Client: Which surface of the target, an HNH endonuclease family protein, does my binder cover? Here are the sequences.

Target: METYLNDEIWKDVEGYEGLYLVSNKGRICRILKGRSDVNGYNTITLCDGNGGYKDAKVHRLVAQAFIPNPHNYPIINHKDECPGNNHVENLEWCTYSYNINYGNANKSRAEKQYKAIYGINIDTKEIIEFSSLTEARKHGFNHKAISMCLRGHSKKSQGYYWFYKE

Starting minibinder: MTYKELFDIFLEILYEFKKSSPKELKGKNSKKNLAYAKEMKELEKRGDLKKMEEFVAKRRKELNEMLKKQ

Consultant: Its two helices cover a group of strands and nearby loops toward the target's C-terminus. The target's Tyr118, Ile120, Tyr161 and Phe163 offer hydrophobic surface, with its charged Lys125, Glu126, Glu129 and Lys155 around them. Every structure and binding change here is computed, not measured. Each step is compared with the reference, the best design so far.

Client: Does binding get worse or better with S30A?

Consultant: Most likely neither, by the prediction. In the binder's second helix, alanine rests against the target's Glu166 just as serine does, so the hydroxyl seems dispensable. The starting design remains the reference.

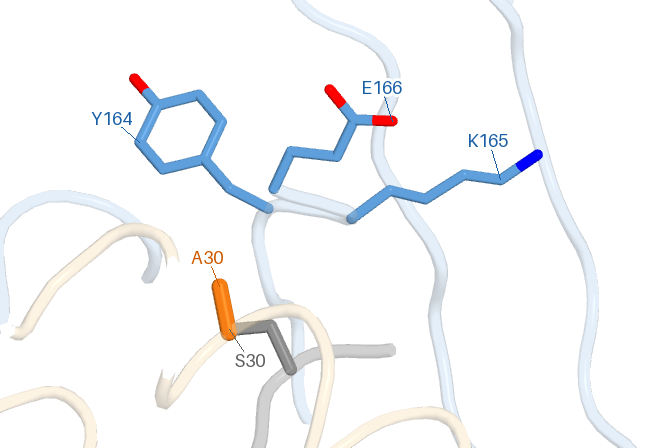
S30A near the target's Tyr164, Lys165 and Glu166, with the old side chain gray, the new one orange and target residues blue. These views use one predicted model apiece and draw its polar contacts as dashes; the text follows the consensus of the predictions, so the two can differ.

Client: What is the expected affinity change for E12F/A37M?

Consultant: A large predicted decrease, so we drop it. In the reference, the binder's first-helix Glu12 forms a salt bridge with the target's Lys155 and a hydrogen bond with its Tyr161, while second-helix Ala37 touches the target's Ile120. The variant has no reliable pose. Lost charge pairing or crowding by methionine could be responsible.

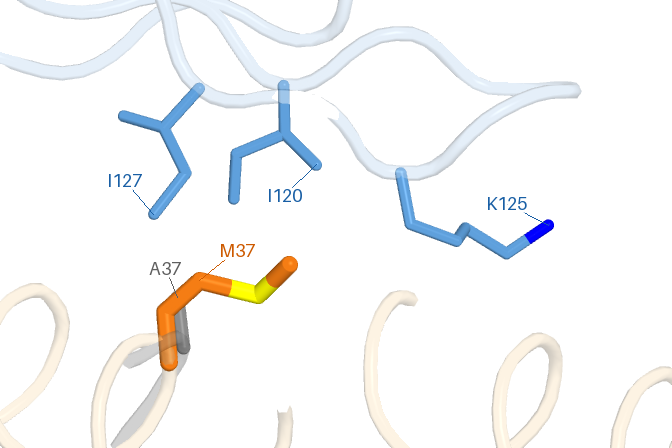
A37M near the target's Ile120, Lys125 and Ile127.

Client: Is it true that K26R would leave binding unaffected?

Consultant: Yes, essentially unaffected in the model. Neither side chain at this second-helix position holds a steady target contact, and the charge is conserved. We keep lysine.

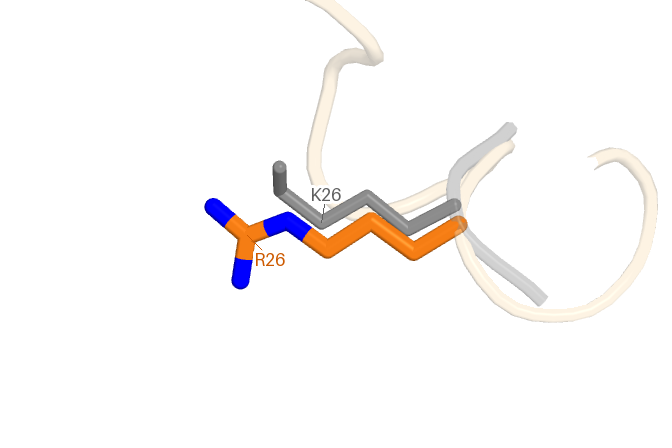
K26R, with no target residue close enough to draw.

Client: Is binding better after Y3F/L11I/K41R, or not?

Consultant: Better, as predicted, and this becomes the reference. Binder position 3 has no steady contact either way. Ile11, in the first helix, keeps leucine's contact with the target's Tyr161 but loses Ile120 and Ile122. Arg41, in the second, keeps the salt bridge to the target's Glu126 and packing on Lys125, while contact with its Ile127 passes to the binder's Lys38. The binder's Glu12 and Lys18 each lose a hydrogen bond. These contacts don't explain the gain, and no single substitution can be credited.

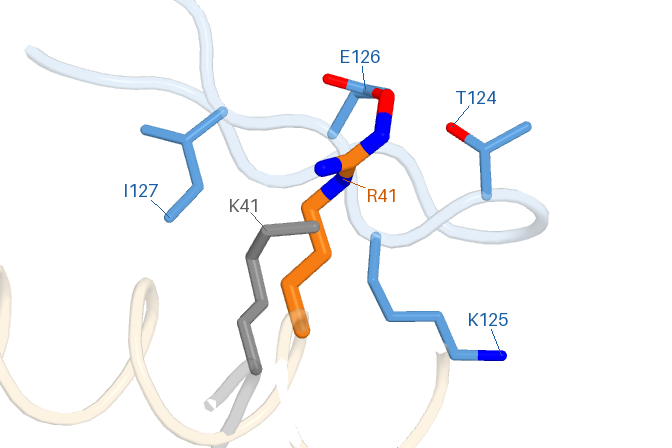
K41R beside the target's Lys125, Glu126 and Ile127.

Client: What happens to binding with L34F?

Consultant: It is predicted to go up, and we carry Phe34 forward. In the second helix, leucine lies against the target's Tyr118 and Lys165; phenylalanine also reaches Glu129. The binder's Ala37 shifts from the target's Ile120 to Tyr118. A broad, flat ring probably covers this patch more fully.

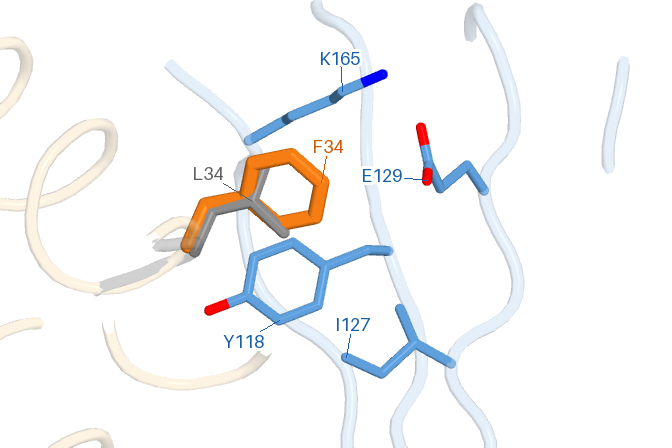
L34F among the target's Tyr118, Glu129 and Lys165, with the old binder laid onto the new pose.

Client: Is binding worse or better with F34M?

Consultant: Worse, the model suggests, so Phe34 stays. Methionine touches the same target residues and adds a backbone hydrogen bond to Tyr118, but the binder's Ala37 loses that tyrosine and its Phe7 loses the target's Tyr161. A flexible chain may support the interface less well than a rigid ring.

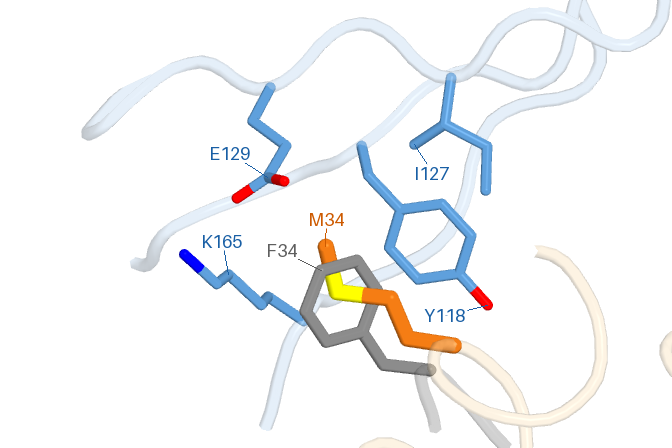
F34M among the target's Tyr118, Glu129 and Lys165.

Client: What affinity change should I expect from Y15W/S30A?

Consultant: A predicted increase, making this the reference. The binder's first-helix Tyr15 hydrogen-bonds to the backbone of the target's Gly152 and touches Lys155. Tryptophan gives up that bond but spreads across the loop at Gly152, Ser154 and Lys155. The binder's Ala30 keeps the target's Glu166 and loses Tyr164. Since S30A alone was neutral in the starting design, the larger ring is the likelier cause.

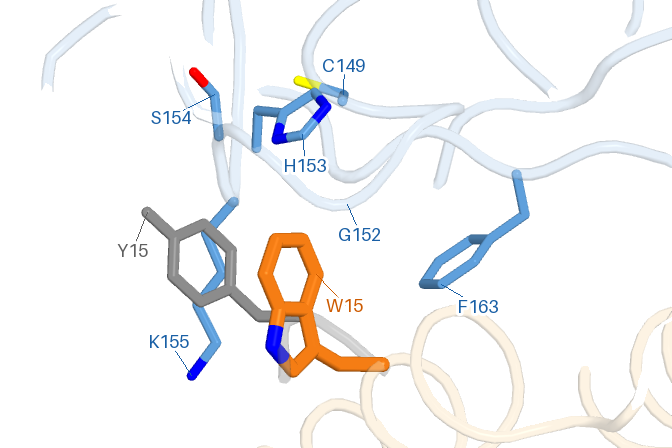
Y15W beside the target's Gly152, Ser154 and Lys155.

Client: Would K26R leave binding unaffected in this reference?

Consultant: Yes, the computed binding is essentially unchanged. Binder position 26 still has no steady partner with either side chain, and lysine stays.

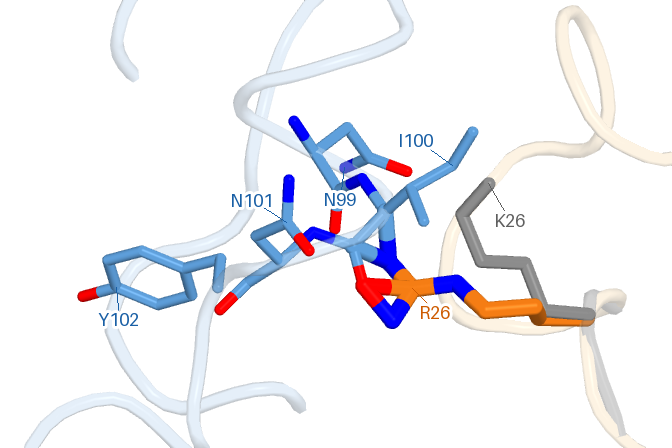
K26R with the target's Asn99, Ile100, Asn101 and Tyr102, the old binder laid onto the new pose.

Client: Is binding better after F7Y/E12I, or not?

Consultant: No, it is predicted to be far worse, and we discard the pair. The binder's first-helix Phe7 touches the target's Ile120 and Lys125; tyrosine keeps only Lys125, which the binder's Glu44 loses. Ile12 cannot form the salt bridge to the target's Lys155. Both a hydroxyl near hydrophobic surface and the missing charge could hurt.

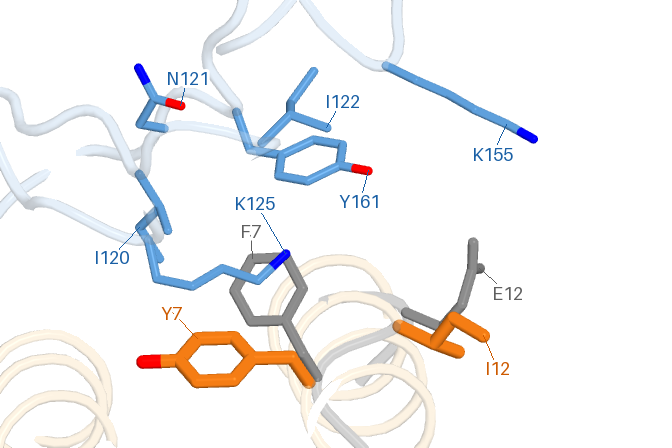
F7Y/E12I near the target's Ile120, Lys125, Lys155 and Tyr161.

Client: What happens to binding with I11M/E12Q/F34I?

Consultant: It falls sharply in the prediction, so the reference holds. The binder's Met11 reaches beyond the target's Tyr161 to Ile120 and Phe163. Ile34 keeps the ring's partners and adds a backbone hydrogen bond to the target's Tyr118, which Ala37 loses. The binder's Lys38 gains a salt bridge to the target's Glu129, but neutral Gln12 loses the one to Lys155. Replacing Glu12 is a recurring suspect, though losing the ring may contribute.

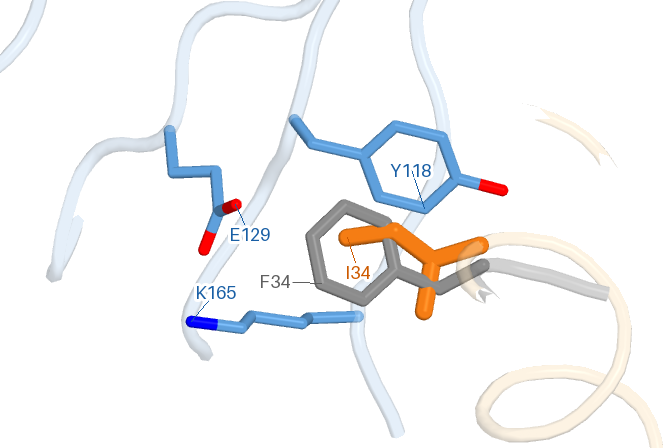
F34I among the target's Tyr118, Glu129 and Lys165, with the old binder laid onto the new pose.

Client: Does F10L make binding worse or better?

Consultant: Worse, by the prediction, so we keep Phe10. Neither side chain at this first-helix position steadily touches the target, so contacts don't explain it. Perhaps the ring supports the binder's own fold.

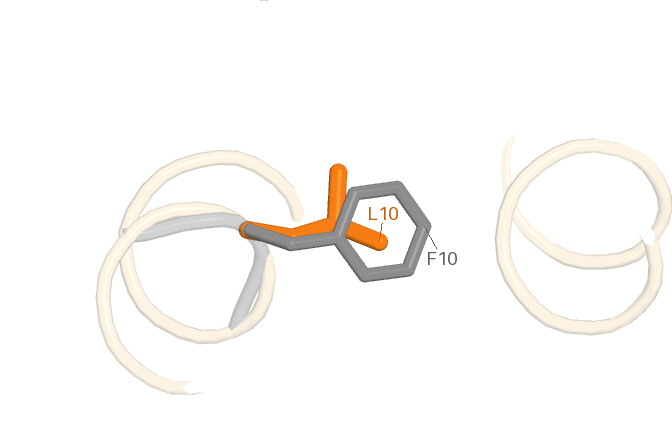
F10L, with no target residue near enough to show.

Client: What is the expected affinity change for K18Q/K23S?

Consultant: None to speak of in the model, and neither is adopted. The binder's first-helix Lys18 hydrogen-bonds to the backbone of the target's Cys149 and Trp162 and lies against Leu150 and Phe163. Glutamine preserves all that and adds a bond to Tyr164's backbone, suggesting that hydrogen bonding matters more here than charge. Second-helix Ser23 removes a positive charge near the target's Lys107, without evident benefit.

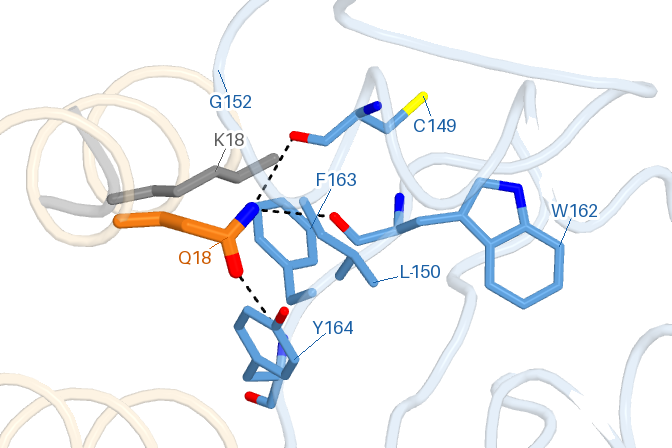
K18Q near the target's Cys149, Trp162, Phe163 and Tyr164.

Client: Is it true that K26Q/A30R would leave binding unaffected?

Consultant: Yes, the predicted binding barely moves, nor does the reference change. The binder's Gln26 finds no steady partner. Arg30 adds the target's Tyr164 to its Glu166 contact but approaches the like-charged Lys115, and the binder's Lys18 loses the target's Leu150. Gains and costs may cancel.

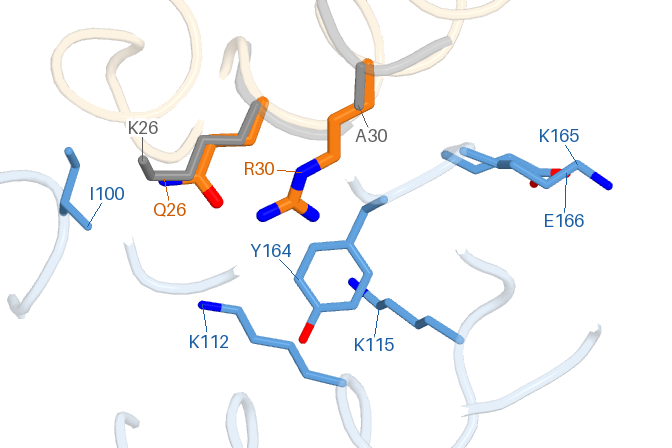
A30R/K26Q with the target's Lys115, Tyr164 and Glu166, the old binder laid onto the new pose.

Client: Is binding better after F34Y, or not?

Consultant: Not better; it is predicted to be about the same. Tyrosine keeps the ring's contacts and hydrogen-bonds to the target's Glu129. That bond may only repay the cost of taking the groups out of water. Phe34 stays.

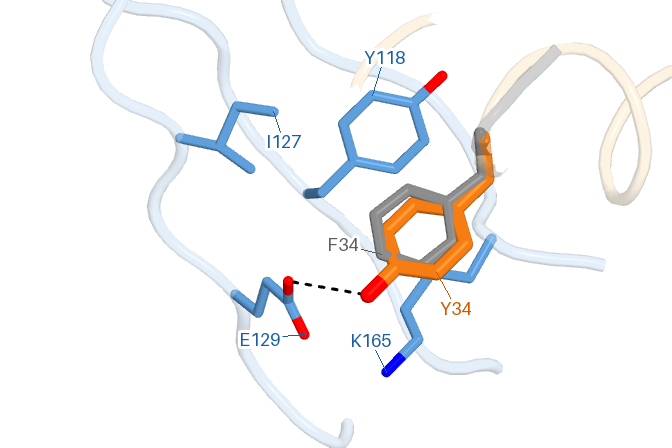
F34Y beside the target's Tyr118, Glu129 and Lys165.

Client: What happens to binding with L14F/E44K?

Consultant: The model has it going down, so both are dropped. First-helix Phe14 touches the target's Phe163, as leucine does, and the binder's Ile11 and Trp15 now join it. However, the binder's Lys18 loses its bond to the target's Trp162, and Ala37 loses the target's Tyr118. Second-helix Lys44 still meets the target's Lys125, now positive against positive. Either bulk or repulsion could be at fault.

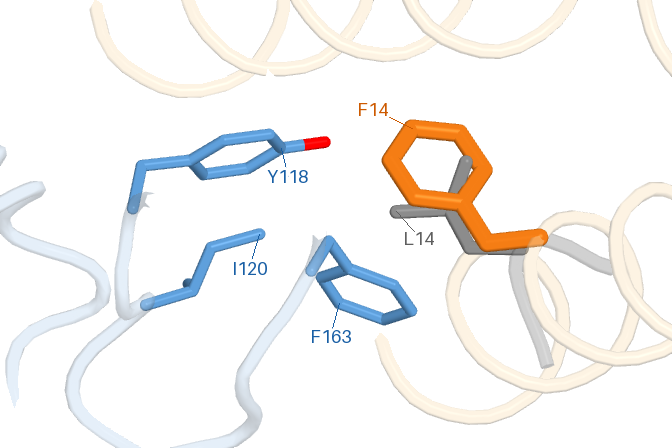
L14F near the target's Tyr118, Ile120 and Phe163.

Client: Is binding worse or better with L14V/K31H/N33W?

Consultant: Worse, according to the prediction, and the reference stands. The binder's shorter Val14 still touches the target's Phe163, while second-helix positions 31 and 33 only graze the target, before and after. The binder's Lys18, Ala37 and Glu44 lose the target's Leu150, Tyr118 and Lys125, respectively, although its Asp8 gains a salt bridge to Lys125. Valine may underfill the site, but its effect isn't isolated.

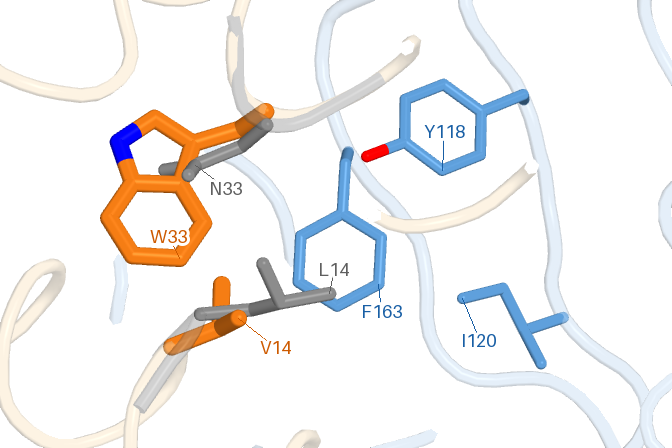
L14V/N33W near the target's Tyr118, Ile120 and Phe163.

Client: What affinity change is expected for W15L/F34H?

Consultant: Hardly any is predicted, so the reference is kept. The binder's Leu15 retains the target's Lys155 and trades Gly152 and Ser154 for Phe163. His34 keeps a ring against the target's Tyr118 and Lys165 and hydrogen-bonds to Glu129, which also gains a salt bridge from the binder's Lys38. These may offset the lost loop coverage, so tryptophan doesn't look indispensable.

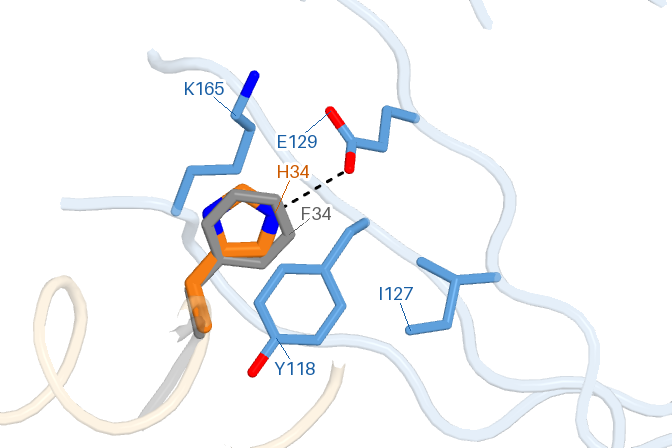
F34H beside the target's Tyr118, Glu129 and Lys165.

Client: Which design comes out best overall?

Consultant: The one carrying Y3F/L11I/Y15W/S30A/L34F/K41R. It is predicted to bind far better than the start, with a confidently modelled interface.

Final minibinder: MTFKELFDIFIEILWEFKKSSPKELKGKNAKKNFAYAKEMRELEKRGDLKKMEEFVAKRRKELNEMLKKQ

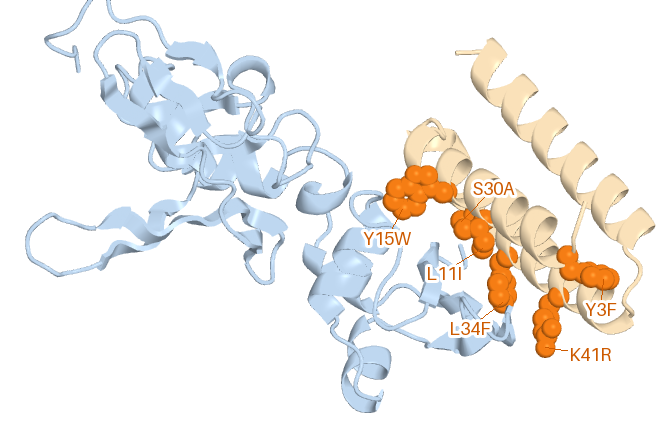
The final complex, with the target pale blue, the binder pale orange and side chains that differ from the start as orange spheres.

Client: So what does this target want from a binder?

Consultant: The predictions favor a ring at binder position 34, against the target's Tyr118, Glu129 and Lys165: phenylalanine or tyrosine, possibly histidine. They favor hydrophobic side chains at binder positions 7, 11 and 14 over the target's Ile120, Tyr161 and Phe163, and probably tryptophan at 15 along its Gly152 loop.

Around that patch, the binder's Glu12 pairs with the target's Lys155, and its Arg41 with the target's Glu126. Binder position 18 suits a donor to the target's backbone, lysine or glutamine, while 26 and 30 appear tolerant.

Above all, the predictions argue against replacing the binder's Glu12: every variant lacking it fares far worse, though each has other substitutions too. They also disfavor methionine at 34 and leucine at 10 and, less certainly, resizing Leu14, enlarging Ala37 or making position 44 positive.